The target is the YgjP-like metallopeptidase domain-containing protein from Candidatus Saganbacteria bacterium CG08_land_8_20_14_0_20_45_16.

Target sequence: MFFGSHLNLLPCGGEHYSSYFKTPLLRMTRKQAKQLIPQRVEHYAKLYNINYNKIKITSAKKRWGSCSARGNLNFSWRLVLTPPEIIDYVVIHELCHVVHHNHSKRFWALVAQICPNYKACRKWLRKSA

Starting minibinder: MSAVEQVRALARRLDRDEDVEESLRRILRIFRRYSEEERREIARRALRGFDNPQLGGILLSVIEQ

Predicted starting complex, target first:
């Protein structure tokens, strides 16, 4: 039986979001980050034919994510502590940097194509000061 | 301790990656007694002085629960 993967790629994975806060210890949360974030990267990279190099999940505190000139994607494990739509937005943002190095009109056009709700996500992140 | 003081102590644990799951659970429990607007004010006061921009996002996520 074939299942379309796009139907099962909701940000939170379809599990009970409230039960997420009942999981034990920090290592479980980092373990979730190491599984979830790469899954979201692969989902969008495959759909939009974006060829990134590597993914790292780190303990960075200053940025949720980054993209090097070589297409090396880095994400703070703490990203999984944000709402699912914010997780996906940050993933998409860094993937779009594989294609467009700076925040040009072309960069934002690609972000808007993949994440139509990106303006709301940016507003949320600005509020999160 | 006030709600602000309690959330601030828990935010310090989050900043240090100490007992993150338990700290979030405790913050959520505190917030259940407050409206979303009150939670935002508590968080804003509790996070004053922290040099970790991710804490605001983490707390906003819990506030919106």
């Amino acid at each position: 039986m074939f299942f379309g993967s796009h139907l099962n790629l909701l940000p939170c994975g379809g599990e009970h979001y409230s039960s997420y806060f009942k999981t034990p210890l920090l290592r479980m949360t980092r373990k979730q980050a190491k599984q979830l974030i790469p899954q979201r990267v692969e989902h969008y990279a495959k759909l939009y034919n974006i060829n990134y190099n590597k993914i790292k999940i780190t303990s960075a505190k200053k940025r949720w994510g980054s993209c090097s000139a070589r297409g090396n994607l880095n994400f703070s494990w703490r990203l999984v502590l944000t709402p699912p739509e914010i997780i996906d937005y940050v993933v998409i943002h860094e993937l779009c940097h594989v294609v467009h190095h700076n925040h040009s009109k072309r960069f934002w056009a690609l972000v808007a194509q993949i994440c139509p709700n990106y303006k709301a996500c940016r507003k949320w992140l600005r509020k999160s000061a | 301790m006030s709600a602000v003081e309690q959330v601030r102590a828990l935010a310090r644990r989050l900043d240090r990656d100490e007992d993150v799951e338990e700290s979030l659970r405790r913050i959520l429990r505190i917030f259940r007694r407050y409206s979303e607007e009150e939670r935002r004010e508590i968080a804003r006061r509790a996070l004053r002085g922290f040099d970790n921009p991710q804490l605001g996002g983490i707390l906003l996520s819990v506030i919106e629960q």

Every structure and effect on binding described here is a computed estimate, presumably a reasonable one, and none has been measured.

What do Glu21Arg and Leu60Asp do to the starting binder? Its Glu21 rests against the target's Leu25, and its Leu60 against the target's Trp124, Lys127 and Ser128. The pair is computed to be unfavorable, so the start remains the working design. Arg21 lies beside the target's Arg27, while Asp60 keeps Trp124 and hydrogen bonds to Ser128 but leaves Lys127. Either neighboring positive charges or a smaller greasy surface could be responsible.

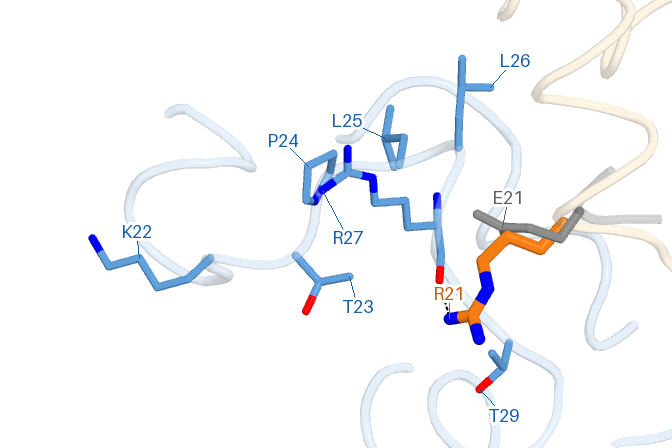
Glu21Arg near the target's Leu25 and Arg27, with the old side chain gray, the new one orange and target residues blue. Throughout, dashed lines are the polar contacts of just the one model drawn; some don't hold up in repeat predictions, and the text doesn't count them.

How does the binder take Gln54Tyr with Gly56Leu? Gln54 hydrogen bonds to the target's Ser76 and Arg78 and the backbone of Ala60 and Arg63, while nestling among Lys61, Trp64 and Arg78. Binder Gly56 only grazes the target's Ser128. Predicted binding is sharply reduced, and the variant cannot be placed reliably. Both substitutions add bulk, and tyrosine may be too large for so enclosed a site.

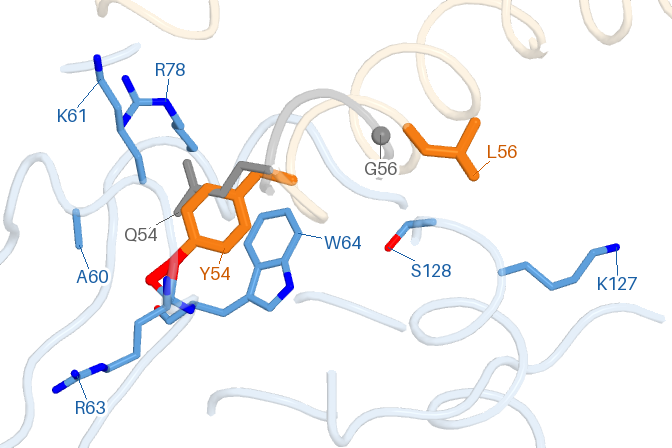
Gln54Tyr and Gly56Leu, with the target's Lys61, Trp64, Arg78 and Ser128.

What about Asp17Gly and Arg25Glu? Asp17, in a binder loop, forms salt bridges with the target's Arg30 and Arg78, while binder Arg25 has no lasting partner on the target. This combination is predicted to be very damaging. Gly17 manages only a backbone hydrogen bond to Arg30, Glu25 finds no partner either, and binder Gln54 loses its hydrogen bond to Arg78. The missing salt bridges are the likeliest cause.

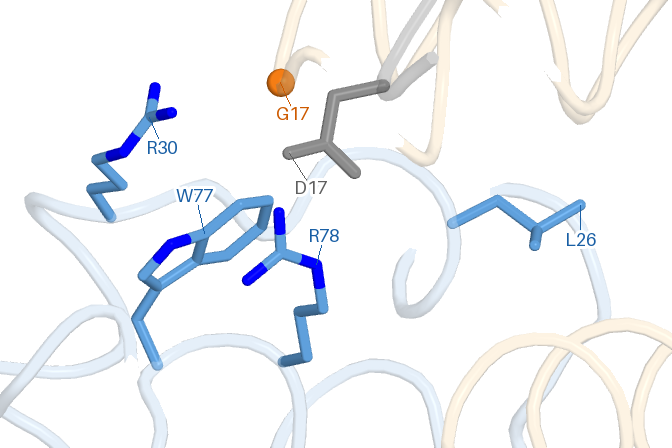
Asp17Gly beside the target's Arg30 and Arg78.

Is there room for Ile58Tyr and Leu60Ile? Both sit in the binder's fourth helix, Ile58 against the target's Arg78 and Leu81, and Leu60 against its Trp124, Lys127 and Ser128. The changes are predicted to destabilize the complex severely, leaving no trustworthy arrangement to inspect. A tyrosine ring may overfill the space at 58, though isoleucine's branching close to the backbone could also matter at 60.

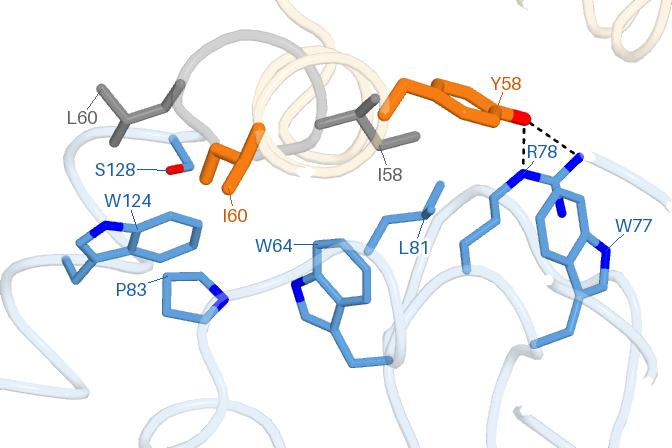
Ile58Tyr and Leu60Ile, with the target's Arg78, Leu81 and Trp124.

Can Asp17Gln stand in for the aspartate that pairs with the target's Arg30 and Arg78? This lone substitution is expected to hurt badly, and the binder's position becomes uncertain. Glutamine can hydrogen bond, but it is longer and uncharged. Taken with the glycine variant, this suggests that these arginines favor a compact, negatively charged partner.

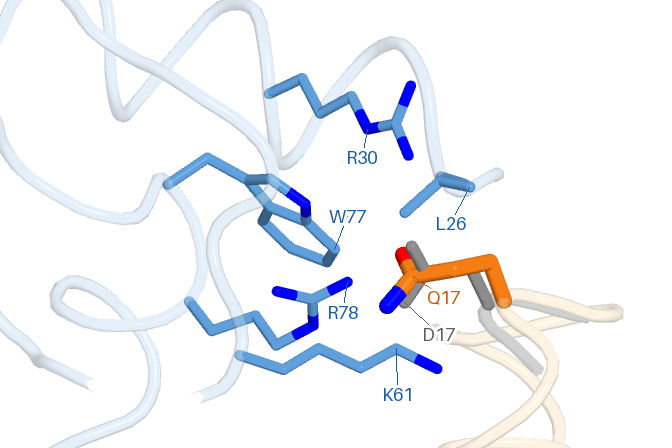
Asp17Gln, overlaid on the earlier pose near the target's Arg30 and Arg78.

What happens with Gly57Pro and Leu60Arg? The binder's Gly57 makes a backbone hydrogen bond with the target's Ser128, and Leu60 lies along Trp124, Lys127 and Ser128. Predicted binding is improved, and this variant becomes the working design. Pro57 gives up that bond but settles against the target's Trp64, Trp124 and Leu125. Arg60 still lies along Trp124 and Lys127 and now hydrogen bonds to their backbone. Proline plausibly fills a hydrophobic space that glycine leaves empty, but the two contributions cannot be separated.

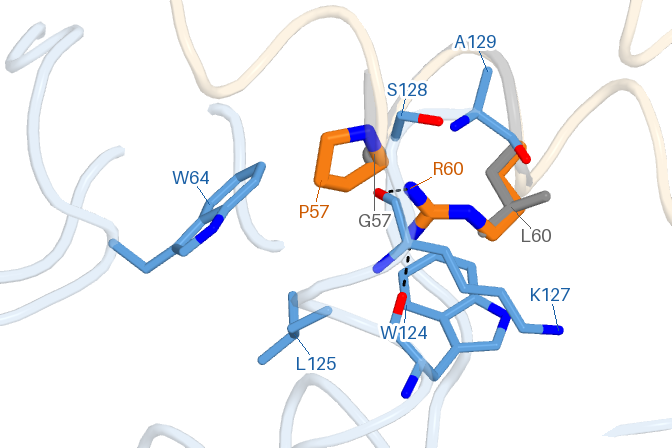
Gly57Pro and Leu60Arg by the target's Trp64, Trp124, Leu125 and Lys127, with the old binder overlaid on the new pose.

How does Ser61Asn fare further along that helix? The binder's Ser61 hydrogen bonds to the backbone of the target's Leu81. The substitution is predicted to be advantageous and joins the working design. Asn61 preserves the bond and also reaches the target's Leu25, Thr82, Pro83 and Trp124. The gain probably comes from covering more surface while keeping the polar anchor.

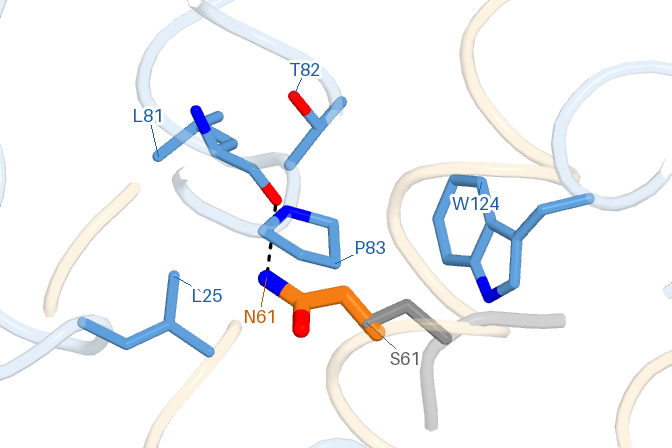
Ser61Asn among the target's Leu25, Leu81, Thr82, Pro83 and Trp124.

What follows from Gln54Glu, which keeps the shape and adds a charge? In the working design, Gln54 hydrogen bonds to the target's Ser76 and the backbone of Ala60 and Arg63. The swap is computed to be strongly unfavorable. Glu54 retains Ser76 and gains a salt bridge with the target's Arg78, but the backbone bonds vanish, and binder Asp51 lets go of the target's Lys62. Glutamate lacks the amide NH2 that can donate to backbone carbonyls, and the salt bridge apparently cannot compensate.

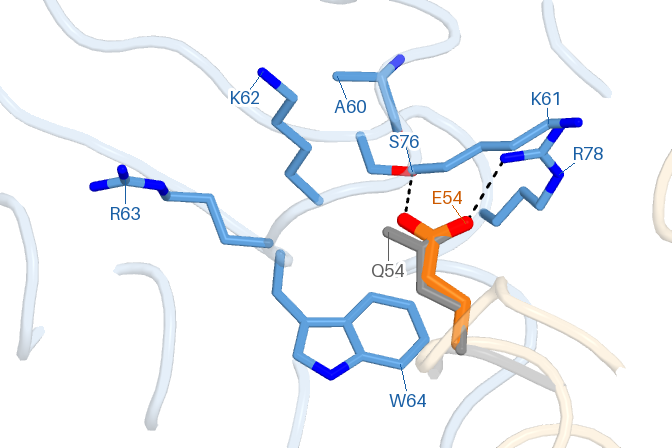
Gln54Glu with the target's Ala60, Arg63, Ser76 and Arg78.

Where do Leu24Lys and Pro53His lead? Leu24, in the binder's second helix, touches the target's Leu26 and Leu81, and Pro53, in a binder loop, leans on the target's Lys62. Together they are predicted to be highly damaging, with no dependable placement of the binder. Putting a charge between leucines could be costly, as could loosening a loop right beside Gln54.

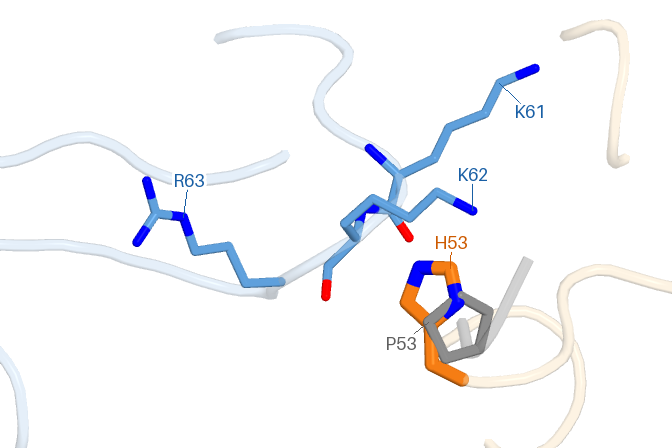
Pro53His, overlaid on the earlier pose by the target's Lys61, Lys62 and Arg63.

What is the effect of Glu21Gln with Arg44Lys? The binder's Glu21 now sits against the target's Arg27, and its Arg44 just brushes the target's Ala129. The pair is predicted to stabilize the complex, and both are carried into the working design. Gln21 hydrogen bonds to the backbone of the target's Met28 and touches Thr29, while Lys44 makes no persistent contact. Binder Asp17 also gains a hydrogen bond to the target's Ser59. The new amide looks the likelier contributor, although it is not tested alone.

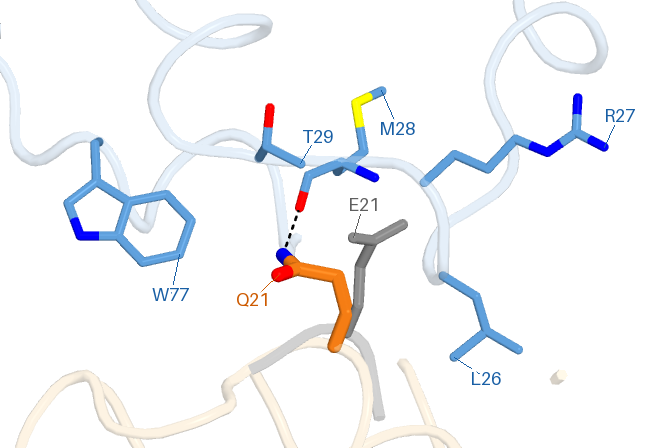
Glu21Gln near the target's Arg27, Met28 and Thr29.

And Val20Ile with Gln54Asp? The binder's Val20 meets the target's Trp77, and Gln54 holds its network with the target's Ala60, Arg63, Ser76 and Arg78. These substitutions are expected to hurt. Ile20 still meets Trp77, and Asp54 forms a salt bridge with Arg78 but loses the glutamine's hydrogen bonds. As with glutamate, charge seems a poor exchange for the amide, though the contacts do not explain why this penalty is milder.

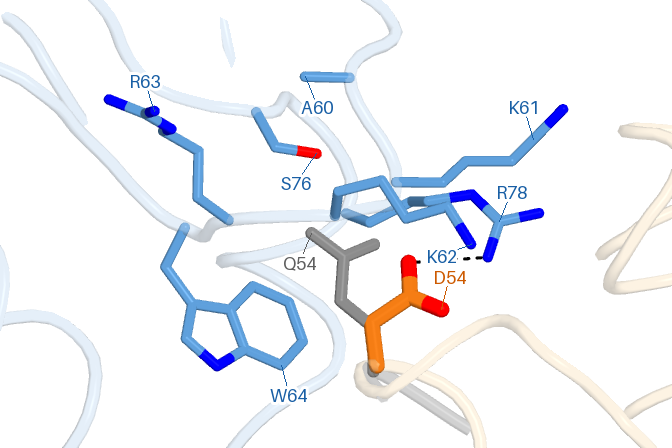
Gln54Asp with the target's Ala60, Arg63, Ser76 and Arg78.

What comes of Arg25Gly and Gln54His? The binder's Arg25 has come to rest on the target's Leu26, while Gln54 bonds to the target's Ser76, Arg78 and nearby backbone. Predicted binding is greatly reduced. Gly25 loses hold of the target, and His54 replaces the glutamine's network with a hydrogen bond to the backbone of the target's Lys61. The ring probably cannot match the amide's geometry, and glycine may also weaken the binder's second helix.

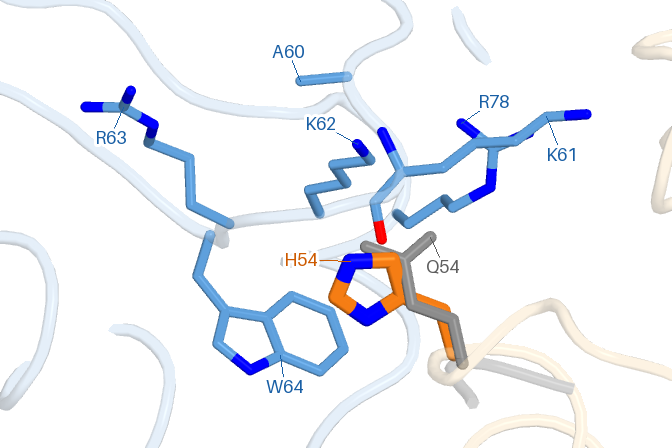
Gln54His by the target's Lys61, Trp64 and Arg78, with the old binder overlaid on the new pose.

How do the hydrophobic substitutions Leu47Phe and Glu64Leu behave? The binder's Leu47 scarcely reaches the target's Ala129, and its Glu64 hydrogen bonds to the target's Trp124. The variant is computed to be very unfavorable. Phe47 has no stable target contact, Leu64 only skims Trp124, and binder Asn61 parts from that tryptophan too. Losing a hydrogen bond acceptor may unsettle this end of the interface, or phenylalanine may disturb the binder's own core.

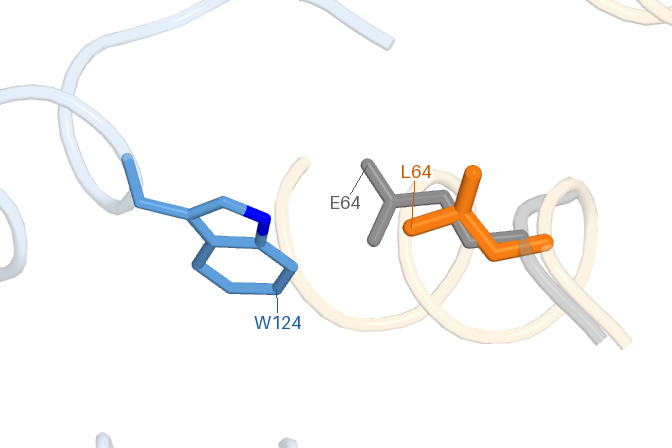
Glu64Leu next to the target's Trp124.

What if the second helix turns more polar, through Leu24Gln and Leu28Ser? The binder's Leu24 contacts the target's Leu81, and its Leu28 lightly touches the target's Leu26. The pair is predicted to destabilize the complex. Gln24 shifts to Leu26, Ser28 stays marginal, and binder Arg25 moves from Leu26 toward the like-charged target Arg27. Along with the lysine variant, this hints that position 24 is best kept hydrophobic.

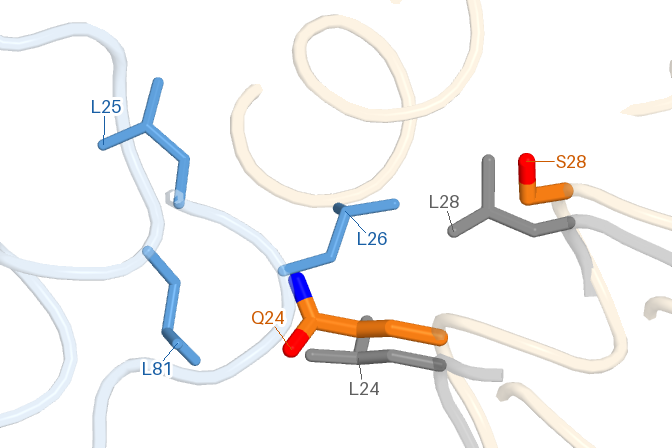
Leu24Gln and Leu28Ser with the target's Leu25, Leu26 and Leu81.

Does Gln54Val suit the site where glutamine bonds to the target's Ala60, Arg63, Ser76 and Arg78? It is expected to hurt severely, and no credible complex emerges. Valine is short, branched and unable to hydrogen bond through its side chain, so it presumably leaves the site's polar groups without a partner.

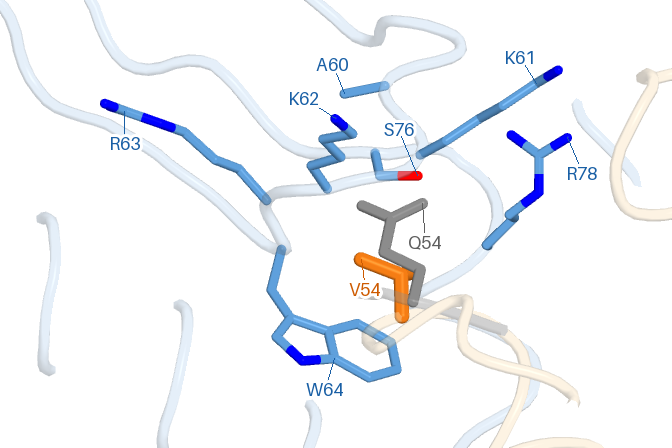
Gln54Val among the target's Ala60, Arg63, Trp64, Ser76 and Arg78.

What does Arg60Asn change? The binder's Arg60 now stretches across the target's Trp124, Lys127, Ser128 and Ala129, hydrogen bonding to the backbone of all but the alanine. Predicted binding is essentially unchanged, and the working design keeps arginine. Asn60 touches only Trp124. The lost bonds evidently add little, perhaps because water competes for them at the target's end.

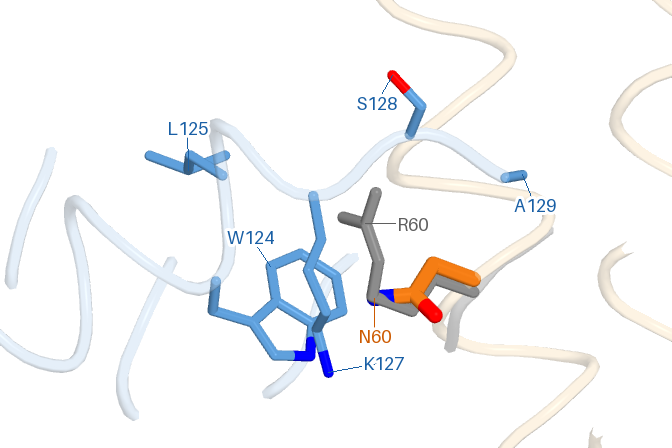
Arg60Asn beside the target's Trp124, Lys127, Ser128 and Ala129.

How do Gln21Met and Arg25Ala play out? The binder's Gln21 bonds to the backbone of the target's Met28 and touches Thr29, while its Arg25 lies on the target's Leu26. The combination is predicted to be severely damaging. Met21 turns to the target's Leu25, Ala25 has no regular contact, and binder Asp17 loses hydrogen bonds to the target's Ser59 and Trp77. Removing the polar anchor or the long side chain may let this region slip.

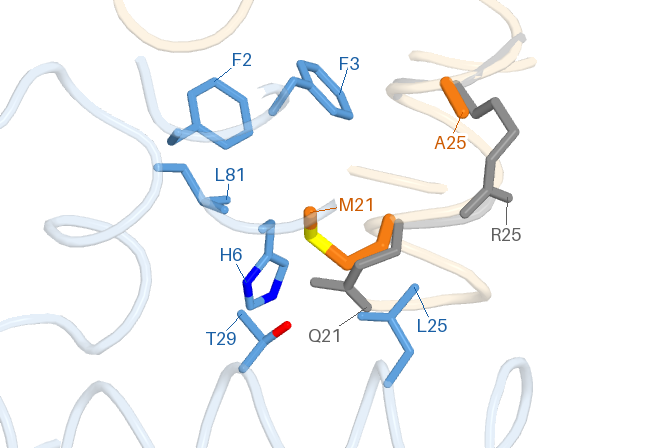
Gln21Met and Arg25Ala near the target's Leu25 and Thr29, with the old binder overlaid on the new pose.

What about Arg60Lys, a like-charged replacement for the arginine spanning the target's Trp124, Lys127, Ser128 and Ala129? It is predicted to be tolerated but brings no clear gain, so arginine stays. Lys60 keeps the backbone bond to Trp124 and touches that residue and Ala129. Since asparagine also serves, position 60 seems permissive, which hints that Pro57 supplies much of the earlier joint improvement.

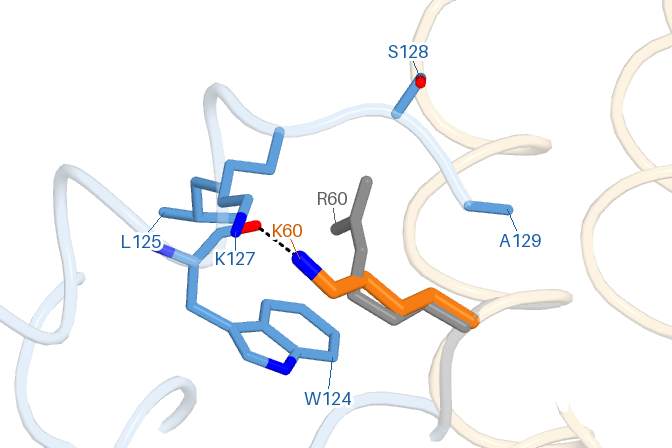
Arg60Lys beside the target's Trp124, Lys127, Ser128 and Ala129.

The best design overall carries Glu21Gln, Arg44Lys, Gly57Pro, Leu60Arg and Ser61Asn. Its predicted binding is much improved over the start, and its interface is modelled with confidence.

Final sequence: MSAVEQVRALARRLDRDEDVQESLRRILRIFRRYSEEERREIAKRALRGFDNPQLGPILRNVIEQ

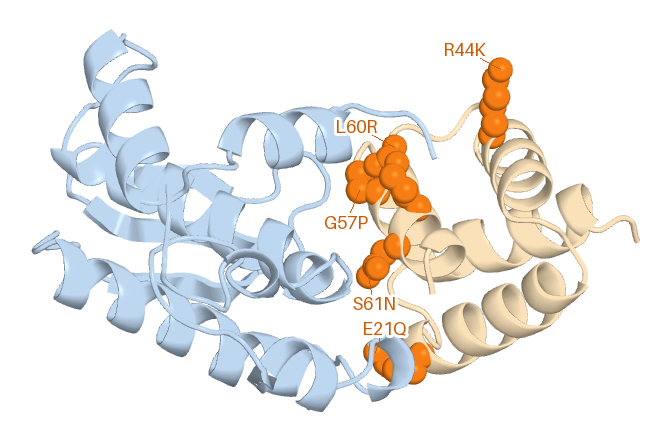
The final complex, with the target pale blue, the binder pale orange and side chains that differ from the start as orange spheres.

Above all, the predictions favor glutamine at binder position 54, where its amide links the target's Ser76 and Arg78 with the backbone of Ala60 and Arg63. They also favor aspartate at 17, facing Arg78, and asparagine at 61, bonding to the Leu81 backbone while covering Thr82, Pro83 and Trp124.

Evidence from paired substitutions is less direct. It supports proline at binder position 57 against the target's Trp64, Trp124 and Leu125, and aliphatic side chains at 24 and 58 around the target's Leu81. It also points to glutamine at 21 for the Met28 backbone, a long side chain at 25 over Leu26, and a hydrogen bond acceptor at 64 for Trp124. Position 60 accepts arginine, lysine or asparagine.

The predictions argue against any tested replacement of Gln54, even one that gains a salt bridge, and against removing the charge at 17. More tentatively, they discourage polar residues at 24, a large ring at 58, and trading the hydrogen bonds at 21 or 64 for hydrophobic side chains.